# Antibody variants against nitrogen regulatory protein P-II

Target, nitrogen regulatory protein P-II: MKMITAIIQPHRLETVREALNGLGVSGLTVTEVKGYGRQKGHTEIYRGAEYQIHYTPKVKLEIAVSSAVADDVTDAIRNAAGQNKIGDGKIFVFDLGNAIRIRTGESGEDAL

Starting Fv, with heavy (HC) and light (LC) chains each numbered sequentially: VH: QITLKESGPTLVKPTQTLTLTCTFSGFSVSTRFTRVSWIRQPPGKALEWLASIWSLNLKINNPSLKSRLTVTKDTSKNQVVLTMTNMDPVDTATYYCARWYPDYPSGEGLDVWGQGTLVTVSS VL: DIQMTQSPSSLSTSVGDRVTITCRASQGIYDDLAWYQQKPGKAPKLLIYAADSLQSGVASRFSGSGSGTDFTFTISSLQPEDVATYFCQQNLSLHWTFGQGTKLEIK

A model of the two together, with the target as the first chain:
């Protein structure tokens, strides 16, 4: 099992969600975050941070998937989120030791 | 040099099924992050996107035509195949296949197109 | 379902003139817009992607600008070989749509 964490541009969220839905991935978590990186020009008008003009809005996606489909999910996210520009984001893939569905107690891949 | 070539019938009768094949040379249809798309253009009219298939077999069809369209990939022949059912005279158009490959030196667009094939639908 | 509307539908101008073509999206598409050139009897050719980025191998007289709903394509100095139909295309959604085209002629 893998946990896929993707940091992407906010406006690419819906396109990524549609691509993942096309792969049969319906369970994902979205968190609004702020990123610091090399996208200097995009951050020059960063509100509320008189010393943090380098922070930009991003969204973080978290998707737990079987190892068998993790590469396909990663490729779909990159393809749907990428604009071939600085600041497109990053994808992190983590080993997932277990998953448990709270309602039923199903565990491992049965909980995904 | 990367080239795409459309092949298939140039004349189809109403209600028949059209099958078009796009053959790649100099580039693999299995190349990571590749999308292959079918686009048509009725004579003197705008381009219309029909369907796309990604290297990972994600298939996306134009919603207005979705029940009529099937797109598949044959990696052993380096080909993408479009099937369109229940052809009608309004479907008369030049049919193109095109590549989307978002890695250097290509940008986010359809950067390589086939020459197109005119398909006429008449009785 | 994002509709793209181009203006003008046709344009006739002289060699050396500055050409401007506009494209309007029915909703905000950020900078997810491409411009294509289609010469008579030929397949389209990608010129501009991401609204303002020049595709590799494309002449520098071609440029694009805009974001959101309003986009502009410019030829800084028209050349005889630029006689073509020009199309915009949105690629924000997975369901791509093209503008209706602008036919550019000389004289």
């Amino acid at each position: 099992m893998k946990m896929i964490t993707a940091i992407i541009q906010p406006h690419r969220l819906e396109t990524v969600r549609e691509a993942l839905n096309g792969l049969g991935v319906s369970g994902l978590t979205v968190t609004e975050v702020k990123g610091y990186g090399r996208q200097k020009g995009h951050t020059e008008i960063y509100r509320g941070a008189e010393y943090q003009i380098h922070y930009t809005p991003k969204v973080k996606l978290e998707i737990a998937v079987s190892s068998a489909v993790a590469d396909d999910v990663t490729d779909a996210i990159r393809n749907a989120a990428g604009q071939n520009k600085i600041g497109d984001g990053k994808i992190f893939v983590f080993d997932l030791g277990n998953a448990i569905r709270i309602r039923t107690g199903e565990s491992g891949e049965d909980a995904l | 040099q990367i080239t795409l070539k459309e092949s298939g019938p140039t004349l189809v009768k109403p209600t028949q099924t059209l099958t078009l094949t796009c053959t790649f040379s100099g580039f693999s249809v299995s190349t990571r992050f590749t999308r292959v798309s079918w686009i048509r253009q009725p004579p003197g009219k705008a381009l219309e996107w029909l369907a796309s298939i990604w290297s990972l077999n994600l298939k996306i069809n134009n919603p207005s035509l979705k029940s009529r369209l099937t797109v598949t990939k044959d990696t052993s022949k380096n080909q993408v195949v479009l099937t369109m059912t229940n052809m009608d005279p309004v479907d008369t158009a030049t049919y193109y296949c095109a590549r989307w490959y978002p890695d250097y030196p290509s940008g986010e667009g359809l950067d390589v197109w086939g020459q197109g094939t005119l398909v006429t639908v008449s009785s | 379902d994002i509709q793209m509307t181009q203006s003008p539908s046709s344009l006739s101008t002289s060699v050396g003139d500055r050409v401007t073509i506009t494209c309007r999206a029915s909703q905000g598409i950020y900078d997810d817009l491409a411009w294509y050139q289609q010469k008579p009897g030929k397949a389209p050719k990608l010129l501009i992607y991401a609204a303002d980025s020049l595709q590799s191998g494309v002449a520098s007289r071609f440029s694009g600008s805009g974001s959101g709903t309003d986009f502009t394509f410019t030829i800084s100095s028209l050349q005889p070989e630029d006689v073509a139909t020009y199309f915009c295309q949105q690629n924000l959604s997975l369901h791509w749509t093209f503008g209706q085209g602008t036919k550019l002629e000389i004289k």

All structures and binding changes here are computational predictions rather than measurements.

1. Q: What does HC R35N do in CDR-H1? A: It is computed to be unfavorable against the starting design, our first reference. Arginine lies against target N79 and hydrogen-bonds to its backbone and side chain. Asparagine may be too short for this, though the variant has no reliable pose to inspect.

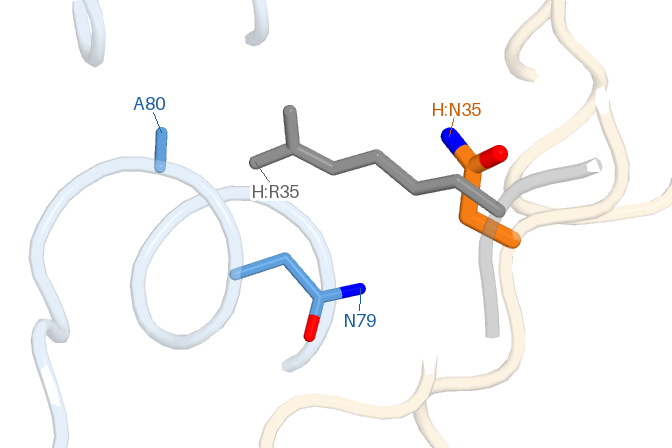
HC R35N near target N79 and A80, with the old side chain gray, the new one orange and target residues blue. Dashes in these pictures mark polar contacts in a single prediction; a bond that most other predictions lack is treated as absent in the text.

2. Q: How does LC L92N fare in CDR-L3? A: The computed effect is unfavorable. The leucine's backbone hydrogen-bonds to target T15, as an asparagine's could in principle. With the variant's placement uncertain, the contacts do not explain the loss.

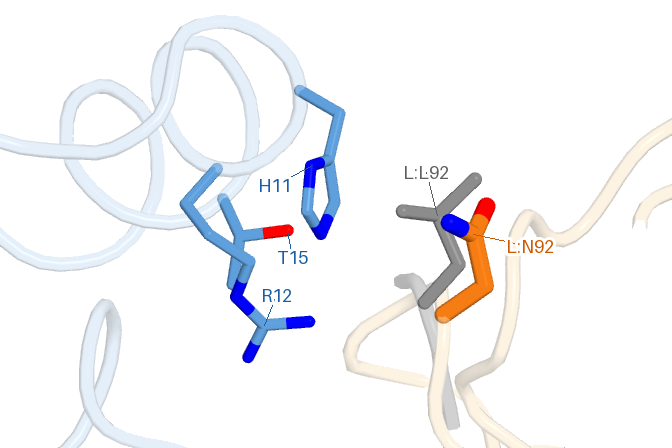
LC L92N beside target H11, R12 and T15.

3. Q: What follows from HC W54N in CDR-H2? A: This mutation is computed to be unfavorable. Tryptophan covers target A19, A76, N79 and A80, a largely nonpolar helical patch. The variant cannot be placed confidently, but a small polar amide probably makes a poor substitute for the broad ring.

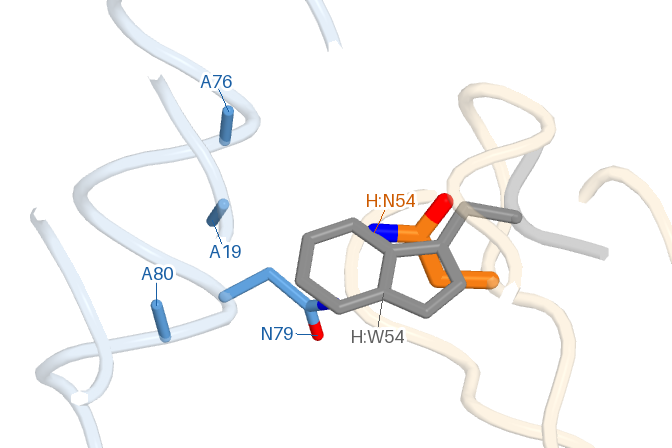
HC W54N with target A19, A76, N79 and A80.

4. Q: What about HC L56V, in the same loop? A: It is computed to be strongly favorable and becomes the reference. Leucine touches target L23, D75 and A76, whereas valine rests against D72 and D75. The shorter, branched side chain may fit this helix more easily, although that shift hardly explains so large a gain.

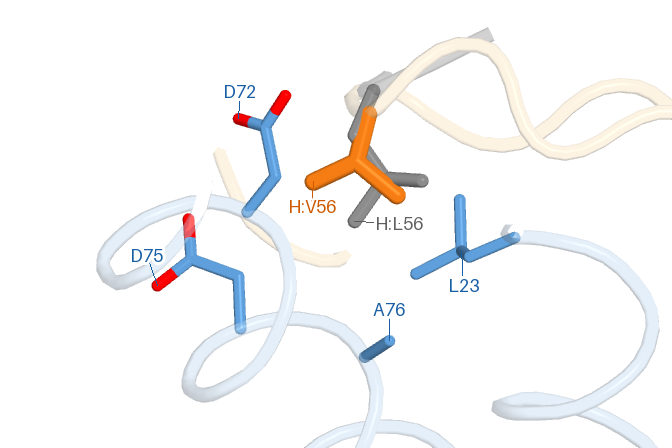
HC L56V among target L23, D72, D75 and A76.

5. Q: How does HC R32L in CDR-H1 compare? A: It comes out strongly unfavorable in the computation. Arginine forms a salt bridge with target D75, and the leucine variant yields no trustworthy pose. Leaving that carboxylate without its partner is a likely cost.

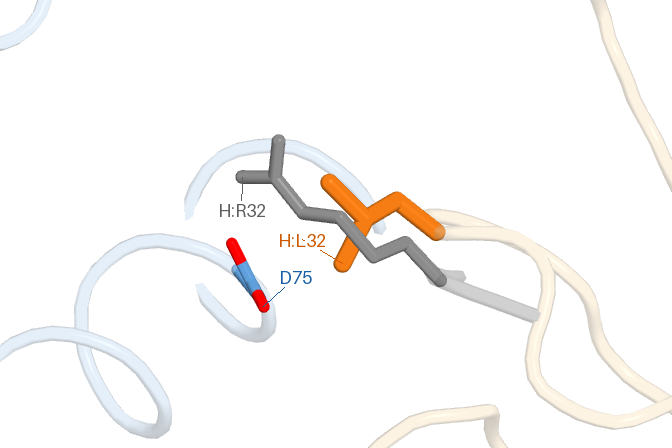
HC R32L and target D75.

6. Q: What happens with LC Y30H in CDR-L1? A: The mutation is computed to be favorable and joins HC L56V in the reference. Both rings sit against target H11. A smaller side chain may be easier to accommodate, but the unchanged contact leaves the reason open.

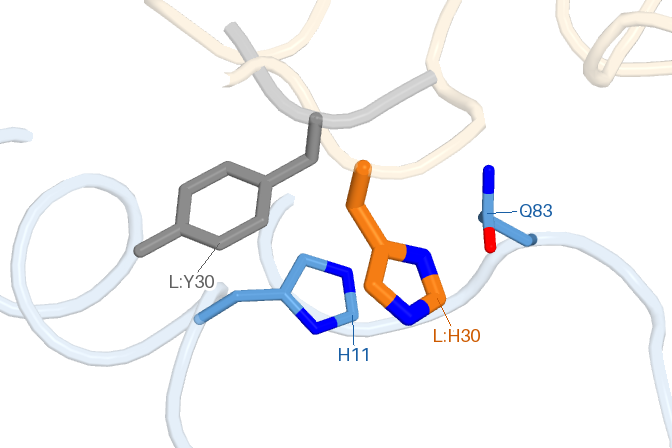
LC Y30H near target H11 and Q83.

7. Q: What does HC R32H/T34Y do to CDR-H1? A: The pair is computed to be unfavorable. At HC 32, the salt bridge to target D75 becomes a hydrogen bond. HC 34 goes from grazing target N79 to bonding with it through the tyrosine's backbone. Lost charge may outweigh that addition, but neither mutation is tested alone.

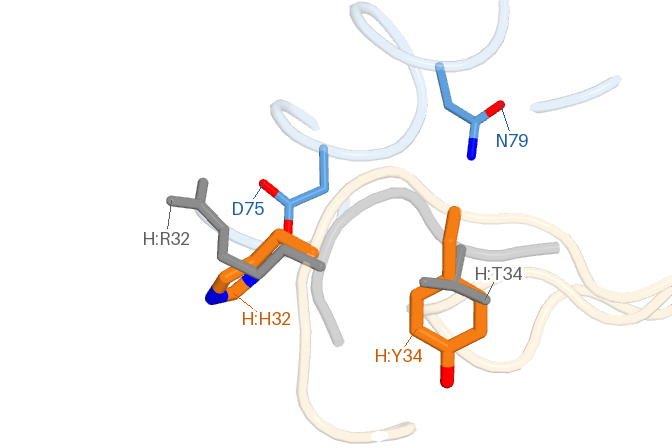
HC R32H/T34Y with target D75 and N79.

8. Q: How does LC D31Q/D52N, spanning CDR-L1 and CDR-L2, turn out? A: It is computed to be neutral, so the reference stands. Both aspartates form salt bridges with target K85, and LC D31 also hydrogen-bonds to target Q83. Afterward, LC Q31 hydrogen-bonds to the lysine and LC N52 scarcely reaches it. These charge pairs may add little net benefit, perhaps because water competes for them.

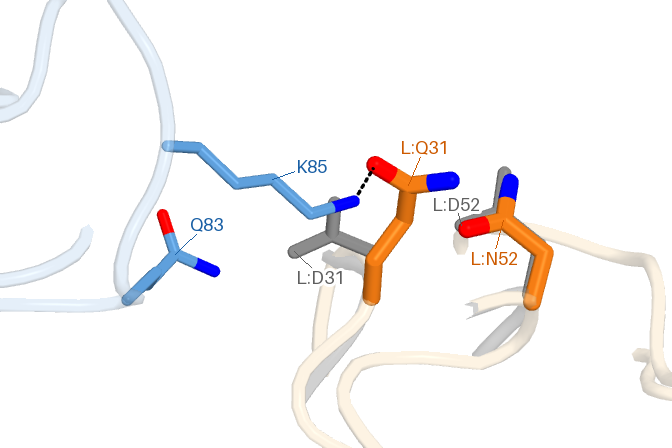
LC D31Q/D52N beside target Q83 and K85.

9. Q: What is the effect of LC L94R in CDR-L3? A: The computed change is strongly unfavorable. Leucine nestles against target T15, E18 and A19. Arginine engages only E18, adding a salt bridge, while HC V56 loses contact with target D75. The charge pair apparently cannot replace nonpolar packing along this helix.

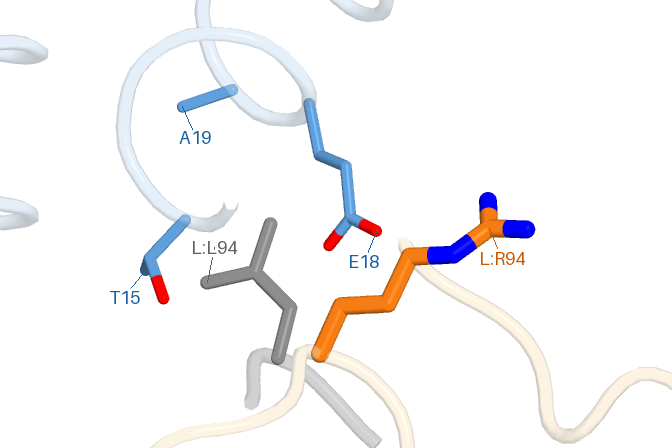
LC L94R with target T15, E18 and A19.

10. Q: Where does HC S106T in CDR-H3 lead? A: Computed binding is essentially unchanged, and serine stays. Its backbone hydrogen bond to target N84 fades to a glancing contact with threonine. HC Y104 and G107 pick up N84, and HC F33 gains packing against target N79. Meanwhile, HC R35 loses its bond to the N79 side chain, and HC D103 its salt bridge to target R78. These shifts plausibly cancel.

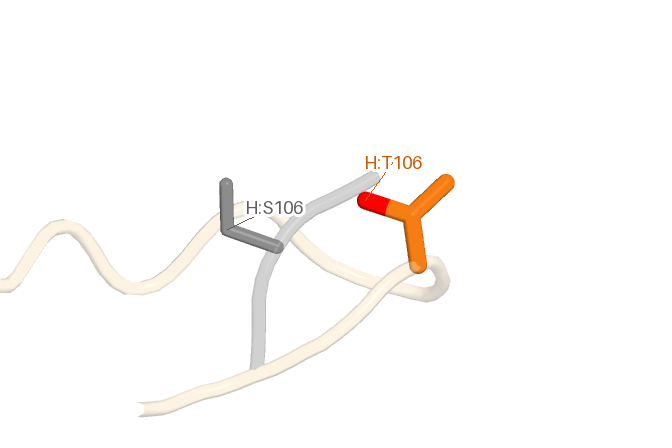
HC S106T, with the old binder laid onto the new pose.

11. Q: What comes of HC R32E/R35K in CDR-H1? A: Together they are computed to be strongly unfavorable. The arginines hold target D75 and N79, respectively, and no dependable pose emerges without them. Glutamate may repel D75, and lysine lacks arginine's broad hydrogen-bonding group, but their shares cannot be separated.

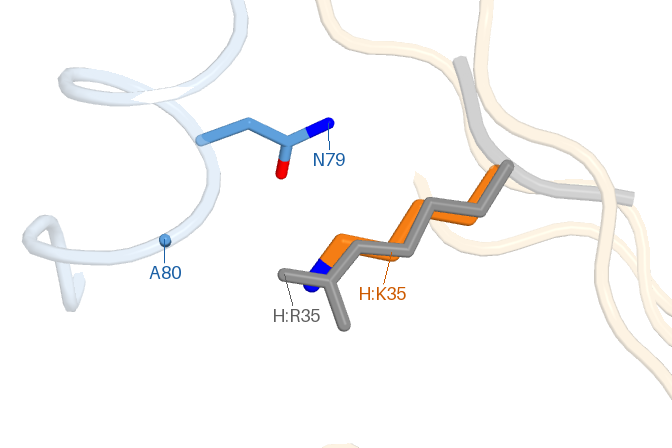
HC R35K near target N79 and A80.

12. Q: How does HC L58F/D103I, in CDR-H2 and CDR-H3, perform? A: The computation finds it unfavorable. Phenylalanine keeps leucine's contacts with target A19 and G22. Isoleucine gives up the salt bridge to target R78 and only brushes R78 and N84, while the HC P102 backbone gains a bond to R78. Either added bulk or lost polarity could be responsible.

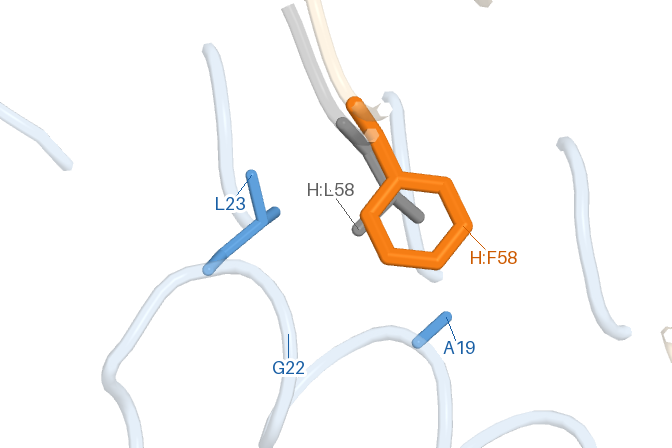
HC L58F with target A19, G22 and L23.

13. Q: What about HC F33S/LC D32N, in each chain's first CDR? A: This step is computed to be unfavorable. Phenylalanine's packing against target D75 and R78 gives way to hydrogen bonds, and the backbone bond to target N79 persists. LC N32 still bonds to target Q83 but reduces the salt bridge with target R12 to a hydrogen bond. Elsewhere, HC R32 and S55 gain contacts around target D71 and D75, and LC D52 loses target K85. The new polar contacts seem not to repay the lost packing and charge pairing.

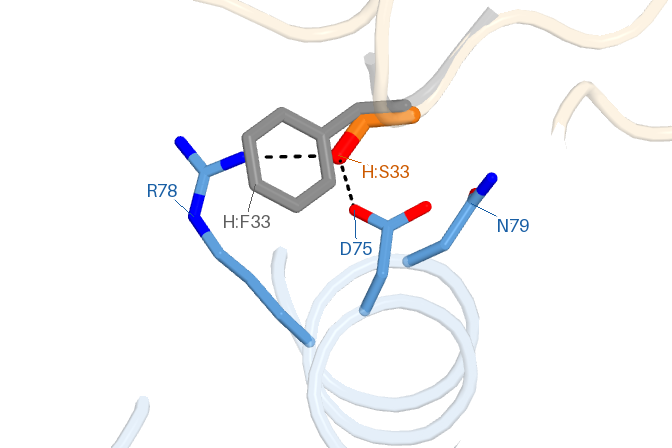
HC F33S beside target D75, R78 and N79.

14. Q: What does LC H30N change in CDR-L1? A: It is computed to make no appreciable difference, and histidine remains. Asparagine also leans on target H11, though the salt bridge from LC D52 to target K85 disappears. A ring appears unnecessary at LC 30.

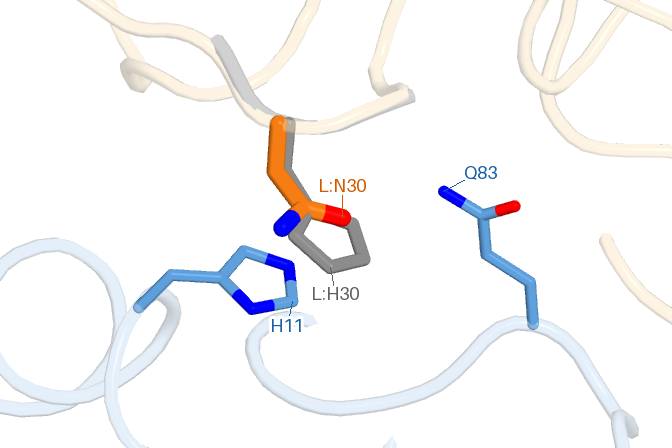
LC H30N near target H11 and Q83.

15. Q: How does HC E108Q/LC N91D, in each chain's third CDR, fare? A: The pair is computed to be favorable and enters the reference. Glutamate's salt bridge to target R12 and bond to the target Q83 backbone are lost. Glutamine bonds to the target G82 backbone and lies against Q83 and N84. LC 91, previously without a steady contact, now bonds through its backbone to R12. HC Y104 and G107 gain contact with N84 and LC D32 adds packing against R12, while HC V56 loses target D75 and HC D103 its bridge to target R78. Relocating the negative charge may let CDR-H3 settle onto the target loop, but neither mutation can take sole credit.

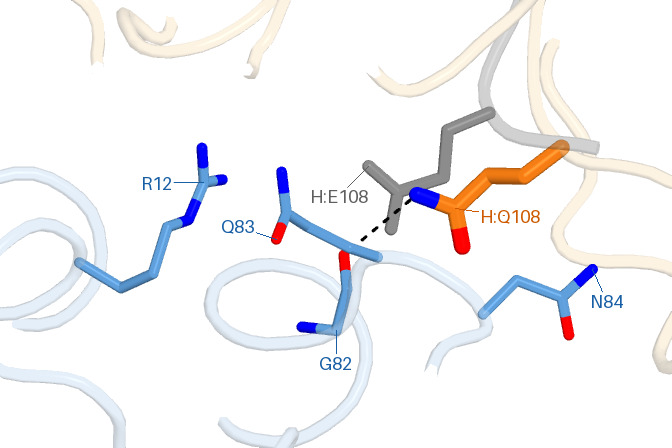
HC E108Q with target R12, G82, Q83 and N84.

16. Q: What results from HC R32G/P102S, in CDR-H1 and CDR-H3? A: The computed outcome is strongly unfavorable. Glycine loses the salt bridge to target D75, while serine swaps proline's faint touch on target R78 for a hydrogen bond to N84. Also lost are the HC F33 backbone bond to target N79, HC Q108 packing against target N84 and LC D32 packing against target R12. The missing arginine and looser loops could both contribute.

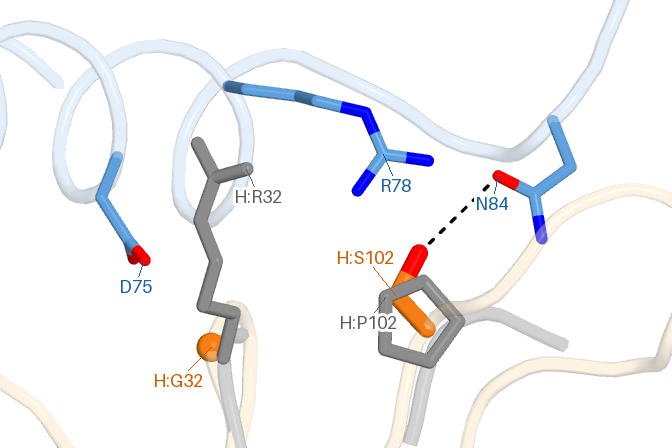
HC R32G/P102S near target D75, R78 and N84.

The best design is the reference from step 15, carrying HC L56V/E108Q and LC Y30H/N91D, a combination computed to be strongly favorable relative to the start.

Its sequence: VH: QITLKESGPTLVKPTQTLTLTCTFSGFSVSTRFTRVSWIRQPPGKALEWLASIWSVNLKINNPSLKSRLTVTKDTSKNQVVLTMTNMDPVDTATYYCARWYPDYPSGQGLDVWGQGTLVTVSS VL: DIQMTQSPSSLSTSVGDRVTITCRASQGIHDDLAWYQQKPGKAPKLLIYAADSLQSGVASRFSGSGSGTDFTFTISSLQPEDVATYFCQQDLSLHWTFGQGTKLEIK

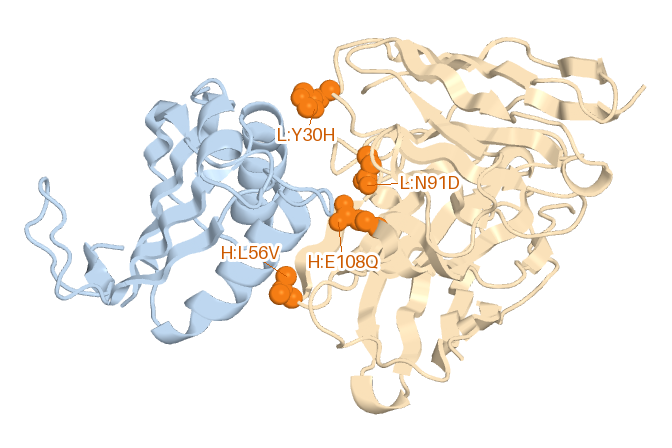
The whole final complex, with the target pale blue, the binder pale orange and side chains that differ from the start as orange spheres.

Along the target's helices, the predictions favor arginine at HC 32 and 35, facing target D75 and N79, and aromatic packing from HC F33 and W54. They prefer compact valine at HC 56 and retain leucine at HC 58, LC 92 and LC 94. The evidence for HC 33 and 58 comes only from paired mutations.

Near target H11 and R12, they favor a modest polar side chain at LC 30 and, again from paired mutations, aspartate at LC 32 and 91, with glutamine at HC 108 reaching the target's G82–N84 loop. Salt bridges to target K85 appear more dispensable. The predictions argue against removing the positive charge opposite target D75, or trading nonpolar packing for polar or charged groups, even when a new hydrogen bond or salt bridge forms.